The starting design is an antibody Fv modelled against a condensation domain-containing protein from Streptomyces.

Starting design: VH: EVQLQQSGAELVKPGASVKLSCTASGFTSDLYIAHWVKQRPEQGLEWIGRIFAGAGDTKYDPKFQGKATITADTSSNSAYLQLSSLTSEDTAVYYCSRNYLSDDTDYWGQGTLVTVSA VL: DIQMTQSPSSLSASLGGKVTITCKASQDIDKGLAWYQHKPGKGPRLLIHYASQLAPGIPSRFSGSGSGRDYSFSISNLEPEDIATYYCLQEYGLNTFGGGTKLEIK

Target: MFGGLGALPRPGDFGEPDVRYLPLPLGDAVRIRENMAGERKWRFGARPVIRALTYGVRPPDTDGLLTMHVSWTEPVVDEPLEQIVDRIAATLSL

The two are predicted to dock like this:
């Protein structure tokens, strides 16, 4: 069977990031959910999978981009942590 | 699974107002954007506007400023489209949709026909 | 205001064939573009978002590409259930649908 689950992830091995344009109360935003390979703990060990959620928000009347980046390693917390990050993004204000 | 149910067809007179509803069932969240879309007979889709539920933040296509008002009620899991000063050009099917922040797809209602006739 | 020009307005193709539909934006929309399938009597169905990312459950015979102002959508290995009208939607600013493309299979 090809494509073993024990291989360290590369950008292509996890598919492309999930990128969604969506409005938030603070401004127009992009939501990026992605997995990436982390740093090896020892020479021959498998790389850990780093899970990440990033928001980029453009508040009105600014040229700036507000970013929030959260990363984690345990897949069991994907759903509850994403819900927390989504809630924080929805409540951002200046 | 999330399902959106829209209110039934409307037959209304010119000059009146109408309020359409879109109610979600299944597992849902209060972190969503609701959209309304218009389709006149044998025409394409037109985006009307959106609301961020809870916060109440709205945006409209300029063509619908003053014509459409979008609201949401998180306690009833419903979004609404009110159309004012109806004319024959408002005769159309109106669709609602939702984007939940947690989902990588969206959900659509079945459409509501509004017919404006004297 | 971002305008979307979708071409062609209608297509006819054979089963098993391929079709390509294009959308051009009046300004750079940074891949903020989705593709929808719409059949009579039903709500639209999201096929692709962010120019090229398949929505969950959408077969890989649907594909999208593009950047800047110019975007393409293709269906390969056409099946009878692909008879529908297809729309692009820009999501970079407000939202704007393209004019739609009616697909018929002969």

Residues are numbered sequentially along each chain, not by an antibody scheme. All structures and effects on binding are computed predictions, not measurements.

The antibody sits across the target's stretch from Pro17 to Pro25. The light chain meets target Val19 and Tyr21, while CDR-H3 hydrogen-bonds through its backbone to target Arg20. CDR-H1 and CDR-H2 cover target Pro23 to Pro25 and reach a target helix bearing Asp86, Arg87 and Ala90.

What happens when heavy-chain Y100T is combined with light-chain Y92N? Predicted binding is much weaker, and the starting design remains the running best. Heavy-chain Tyr100 makes a backbone hydrogen bond to target Arg20, and light-chain Tyr92 lies against target Tyr21. With both rings replaced by small polar groups, the antibody cannot be placed reliably. Lost bulk may matter, but neither substitution can be singled out.

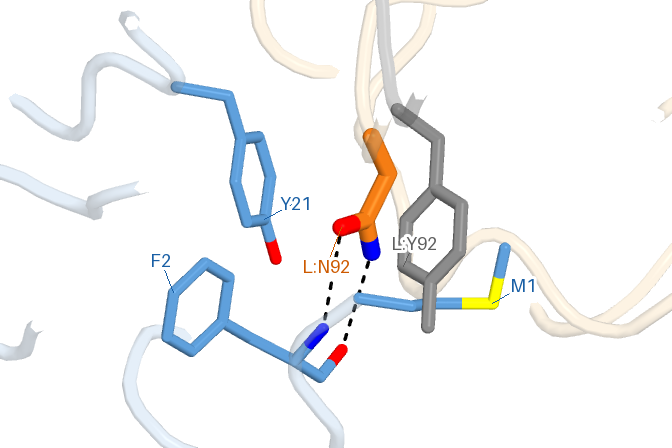
Light-chain Y92N, with the old side chain gray, the new one orange, and target Met1, Phe2 and Tyr21 blue. These views use one predicted model apiece and draw its polar contacts as dashes; some don't hold up in repeat predictions, and the text doesn't count them.

How does light-chain S52R fare? It brings a predicted gain and is carried forward. In CDR-L2, the serine only grazes target Glu16, whereas the long, positive arginine forms a salt bridge with it. That pairing plausibly supplies the gain in this design.

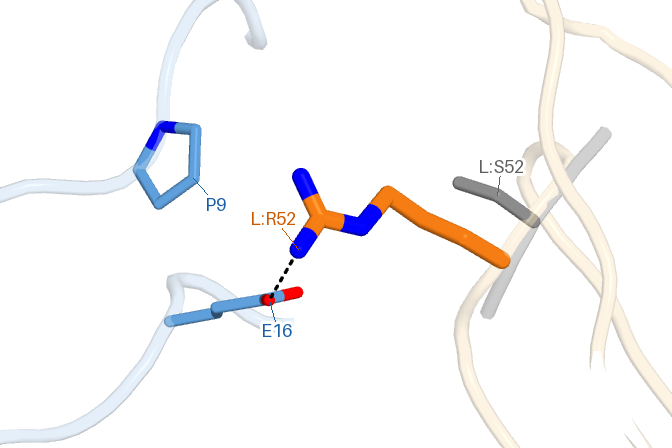
Light-chain S52R beside target Pro9 and Glu16.

What does light-chain Q53N do next door? The predicted effect is strongly negative, so glutamine stays. It hydrogen-bonds to the backbone of target Pro17 and Val19, while asparagine, one carbon shorter, keeps only the Pro17 bond. A salt bridge between heavy-chain Arg50 and target Asp28 also disappears, suggesting that the shorter reach disturbs the wider fit.

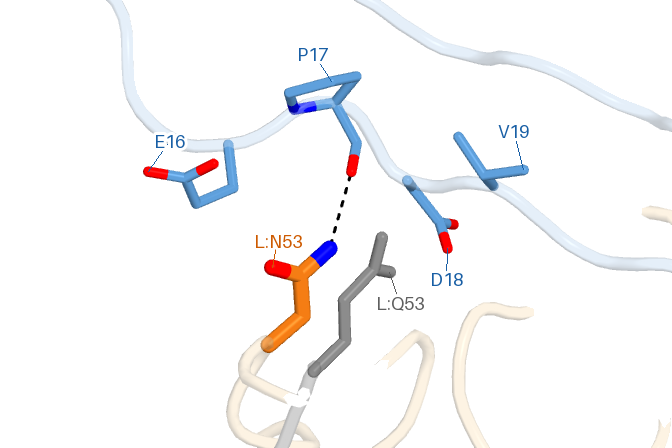
Light-chain Q53N with target Glu16, Pro17, Asp18 and Val19.

And heavy-chain Y100S, on its own? This trial gives a large predicted loss and is discarded. The backbone hydrogen bond to target Arg20 survives, although heavy-chain Arg50 loses its bridge to target Asp28. The local contacts do not explain the loss; perhaps the tyrosine ring supports the shape of CDR-H3.

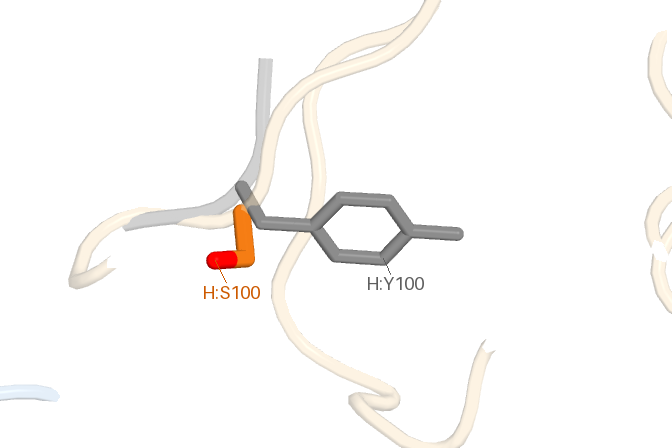
Heavy-chain Y100S, with no target residue near enough to draw.

What follows from light-chain Y92F? Predicted binding is essentially unchanged, and the running best keeps tyrosine. Phenylalanine gives up a hydrogen bond to the backbone of target Met1 but still rests against target Met1 and Tyr21. The hydroxyl at this CDR-L3 position therefore seems dispensable.

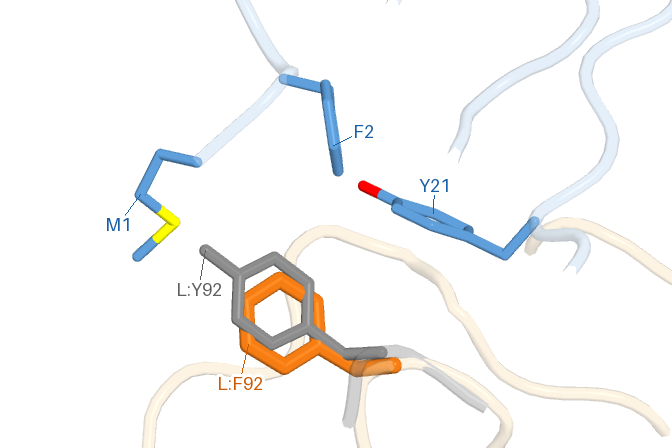
Light-chain Y92F near target Met1, Phe2 and Tyr21.

How do heavy-chain N99R and light-chain Q53I work together? Predicted binding is reduced, and neither is kept. Heavy-chain Asn99 only brushes target Arg20 and Leu22, while arginine presses against that Arg20, bringing positive charges together. Light-chain Ile53 cannot make glutamine's hydrogen bonds to the target backbone. Heavy-chain Arg50 and Tyr100 also lose their links to target Asp28 and Arg20, respectively. Either substitution could be responsible, and since the loss is milder than with light-chain Q53N, those glutamine bonds alone do not set its size.

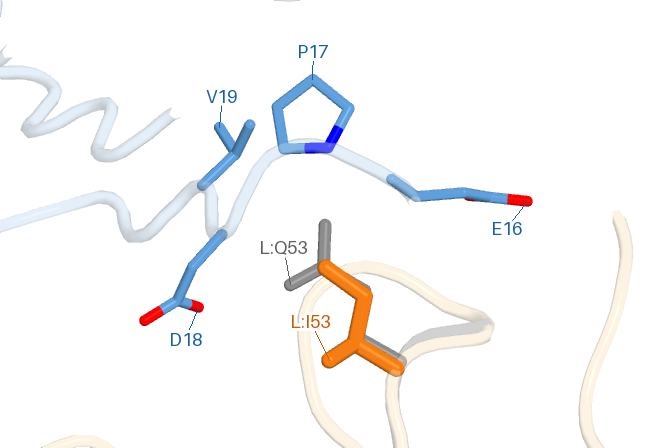
Light-chain Q53I alongside target Glu16 to Val19.

What about light-chain Y92M? Predicted binding is stronger, and methionine joins the running best. Like phenylalanine, it drops the hydrogen bond to target Met1 while staying against target Met1 and Tyr21. Light-chain Asp28 and Asp30 now contact that Met1 too. A flexible, nonpolar side chain may let the target's N-terminus settle more closely than a rigid ring does.

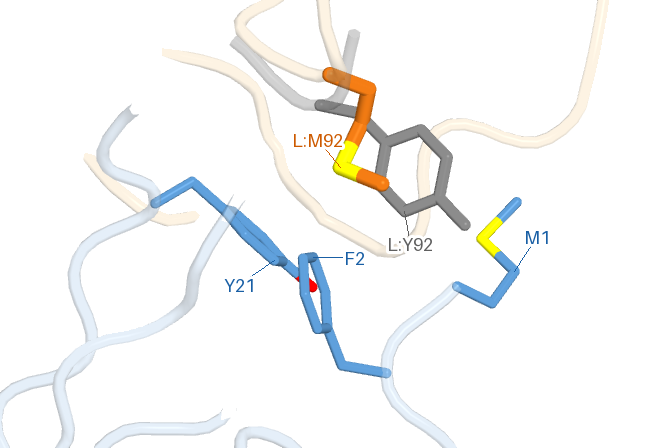
Light-chain Y92M with target Met1, Phe2 and Tyr21.

Does light-chain G32F change anything? It is expected to hurt, so glycine is retained in CDR-L1. Glycine hardly reaches target Tyr21, whereas phenylalanine contacts target Tyr21 and Val30, and light-chain Gly93 gains a backbone hydrogen bond to that tyrosine. However, heavy-chain Leu101 loses contact with target Leu22 and Leu24, as does light-chain Asp28 with target Met1. The ring appears to gain local contact at the expense of the fit elsewhere.

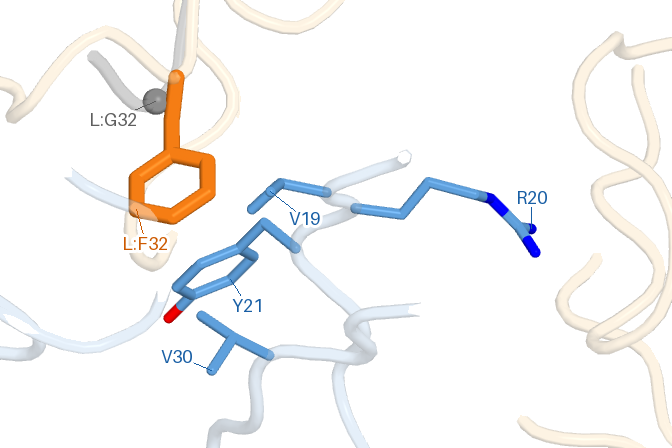
Light-chain G32F among target Val19, Arg20, Tyr21 and Val30.

What is the effect of heavy-chain I33A? Predicted binding is sharply reduced, and the running best stands. This CDR-H1 isoleucine lies against target Pro23, and with alanine no dependable arrangement of the complex emerges. A methyl group is probably too small to cover the nonpolar proline ring.

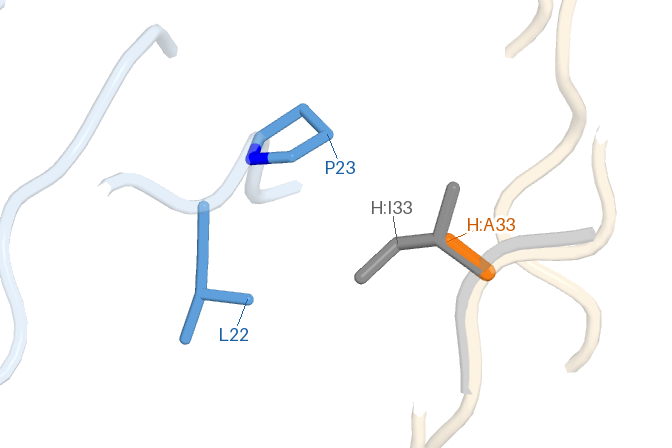
Heavy-chain I33A, laid onto the earlier design's pose, with target Leu22 and Pro23.

Where does pairing heavy-chain L31F with light-chain R52T lead? It leads to a large predicted loss, and both are dropped. Heavy-chain Leu31 fits against target Asp86 and Arg87, and light-chain Arg52 pairs with target Glu16. The variant's placement is too uncertain to read new contacts. Crowding at the helix is one possible cause, but the trial does not separate the substitutions.

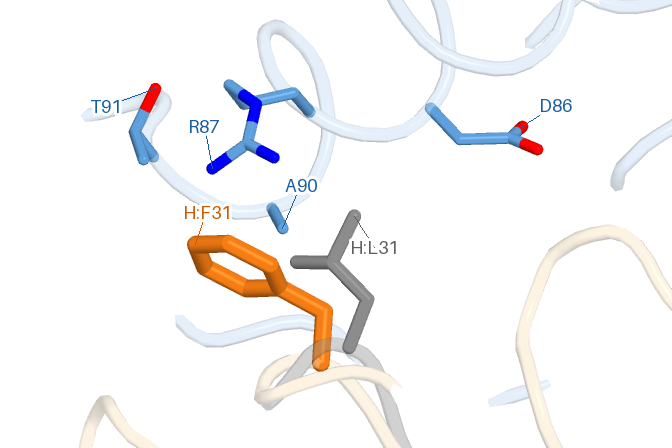
Heavy-chain L31F by target Asp86, Arg87, Ala90 and Thr91.

What if heavy-chain I33T and F52D are made together? Predicted binding is far weaker, so neither carries forward. The isoleucine covers target Pro23, and the CDR-H2 phenylalanine touches target Leu24, Pro25 and Ala90. The variant has no reliable position on the target. A polar threonine and a charged aspartate presumably suit this nonpolar patch poorly, though their shares are unknown.

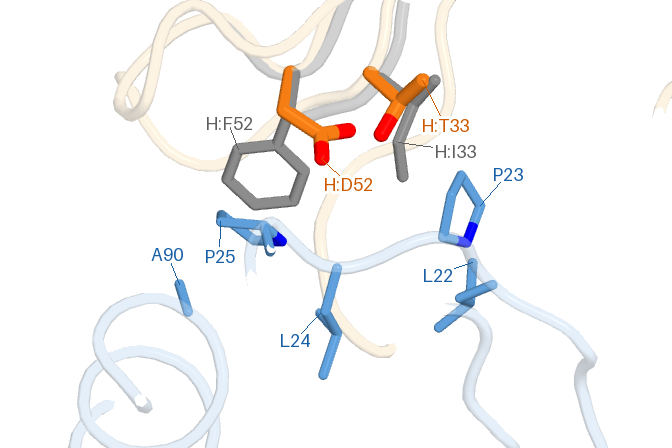
Heavy-chain I33T and F52D, overlaid on the earlier design's pose, with target Leu22 to Pro25 and Ala90.

How does the design respond to heavy-chain N99Q with light-chain N95W? Predicted binding is improved, and both enter the running best. Where heavy-chain Asn99 skims target Arg20 and Leu22, the longer, neutral glutamine settles against Leu22, which heavy-chain Leu101 stops contacting. Light-chain position 95 has no consistent target contact before or after. Glutamine offers the visible explanation, but tryptophan could contribute indirectly, so the credit belongs to the pair.

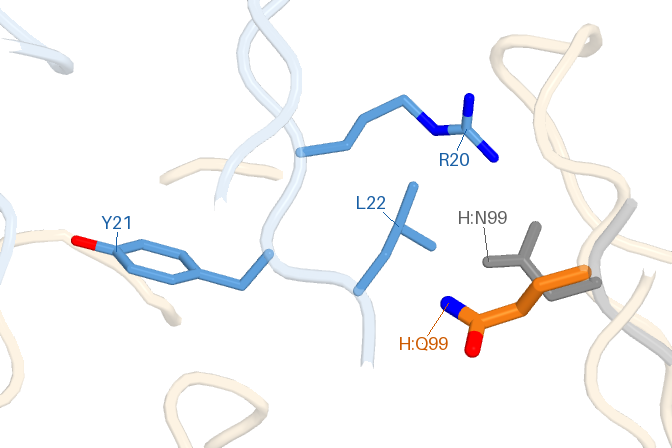
Heavy-chain N99Q next to target Arg20, Tyr21 and Leu22.

What comes of heavy-chain S102A? The predicted effect is about neutral, and serine stays. Both side chains sit at the fringe of target Arg20, Arg31 and Asp86, suggesting that the hydroxyl contributes little. Heavy-chain Asp57 loses contact with target Pro25 without evident cost.

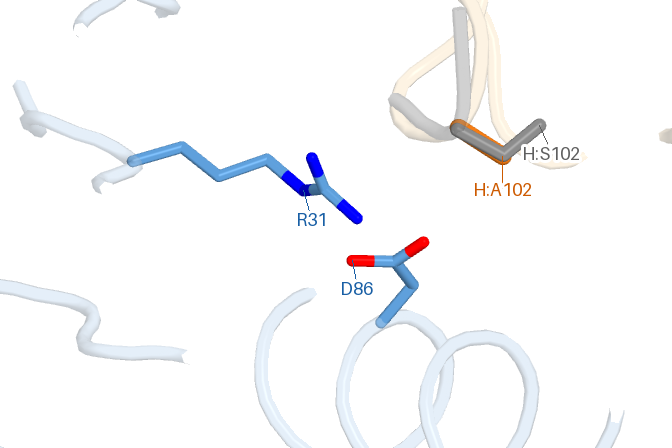
Heavy-chain S102A with target Arg31 and Asp86.

What happens when light-chain R52S restores the original serine? Predicted binding is about the same, and the running best keeps arginine. The salt bridge to target Glu16 vanishes, while light-chain Met92 gains contact with target Phe2. That contact may compensate, or the bridge may matter less after the intervening substitutions. A residue's value can depend on the rest of the design.

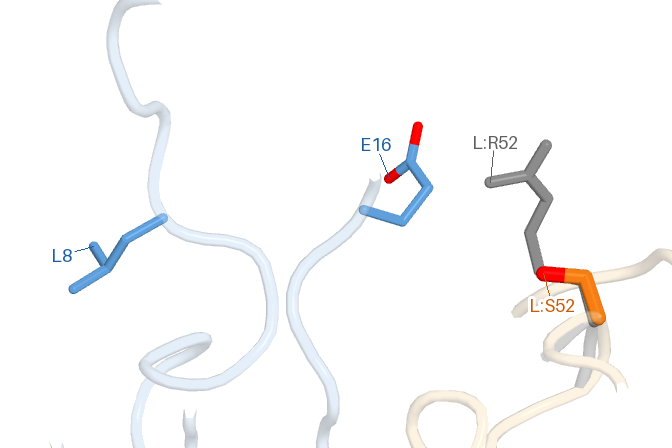
Light-chain R52S near target Leu8 and Glu16.

How does heavy-chain L31F fare alongside heavy-chain I33K? The pair is expected to hurt greatly and is set aside. The original leucine meets target Asp86 and Arg87, and the isoleucine meets target Pro23, but the variant yields no trustworthy complex. A charged lysine probably suits the proline poorly. Phenylalanine again has a partner, so its own effect is unresolved.

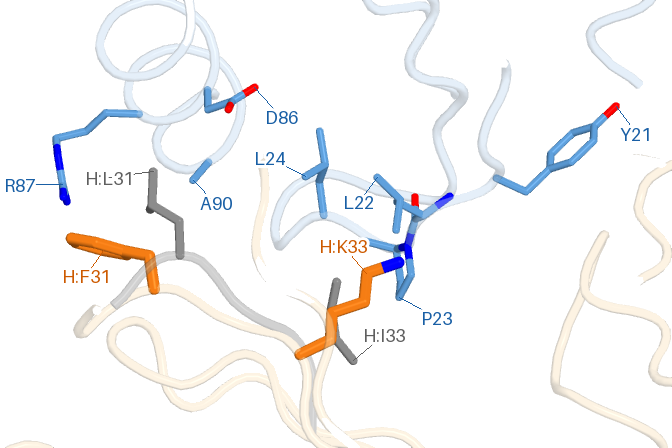
Heavy-chain L31F and I33K, laid onto the earlier design's pose, with target Tyr21 to Leu24, Asp86, Arg87 and Ala90.

What do heavy-chain Y100E and L101R do? Their predicted effect is strongly negative, leaving the running best as it is. Both original residues hydrogen-bond through their backbones to target Arg20. The leucine also bonds this way to target Arg31 and nestles against target Leu24 and Asp86. The variant cannot be positioned with confidence, perhaps because charged side chains disrupt the loop's shape or its nonpolar contact.

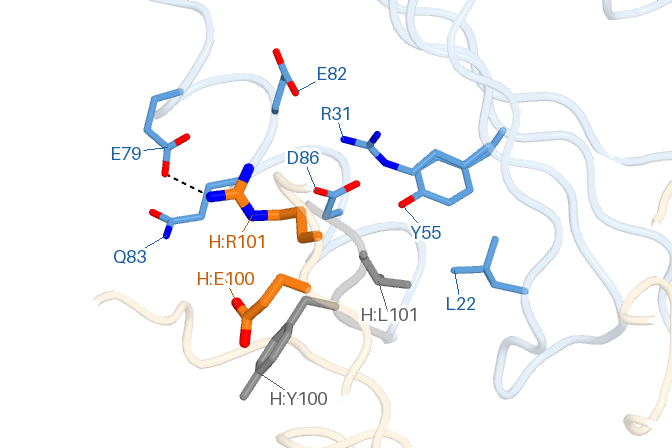
Heavy-chain Y100E and L101R amid target residues including Leu22, Arg31, Tyr55 and Asp86.

What does heavy-chain D103Y bring? Predicted binding is effectively unchanged, and aspartate is kept. Either residue makes a backbone hydrogen bond to target Arg20, which may explain why such different side chains are tolerated.

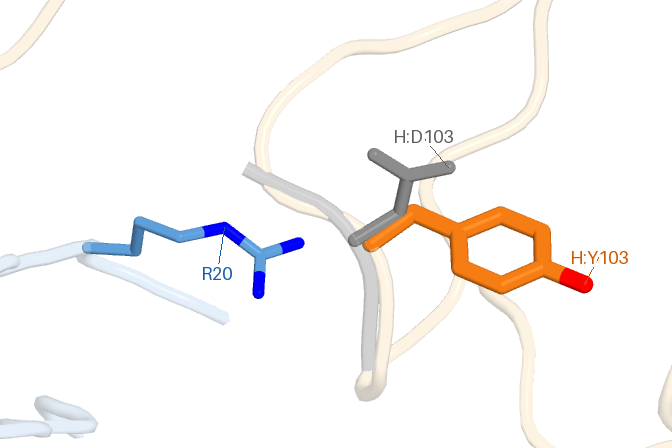
Heavy-chain D103Y beside target Arg20.

The best design overall carries light-chain S52R, Y92M and N95W with heavy-chain N99Q. Its predicted binding is much stronger than the starting design's, and its interface is modelled with confidence.

Final design: VH: EVQLQQSGAELVKPGASVKLSCTASGFTSDLYIAHWVKQRPEQGLEWIGRIFAGAGDTKYDPKFQGKATITADTSSNSAYLQLSSLTSEDTAVYYCSRQYLSDDTDYWGQGTLVTVSA VL: DIQMTQSPSSLSASLGGKVTITCKASQDIDKGLAWYQHKPGKGPRLLIHYARQLAPGIPSRFSGSGSGRDYSFSISNLEPEDIATYYCLQEMGLWTFGGGTKLEIK

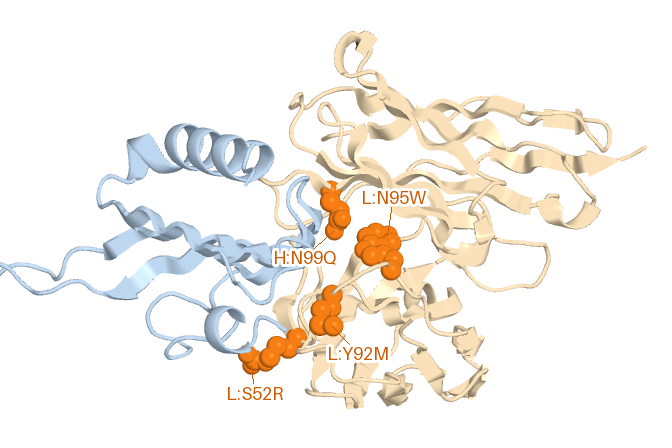
The whole final complex, with the target pale blue, the antibody pale orange and the side chains that differ from the start as orange spheres.

Against this target, the predictions favor nonpolar cover for target Pro23 to Pro25 from heavy-chain Ile33 and Phe52, with heavy-chain Leu31 against the helix. They favor keeping heavy-chain Tyr100 and Leu101, whose backbones engage target Arg20, and light-chain Gln53, whose amide reaches the target backbone. Flexible methionine is preferred at light-chain 92, by target Tyr21. Neutral glutamine suits heavy-chain 99, at least together with light-chain Trp95.

Salt bridges join heavy-chain Asp30 and Arg50 to target Arg87 and Asp28, while the one from light-chain Arg52 to target Glu16 seems useful only in some settings. Heavy-chain 102 and 103 tolerate the substitutions tried. The predictions disfavor shrinking heavy-chain 33 or 100, shortening light-chain 53 and placing a bulky ring at light-chain 32. Paired substitutions also argue, less directly, against new charges on the nonpolar patch or a positive charge beside target Arg20.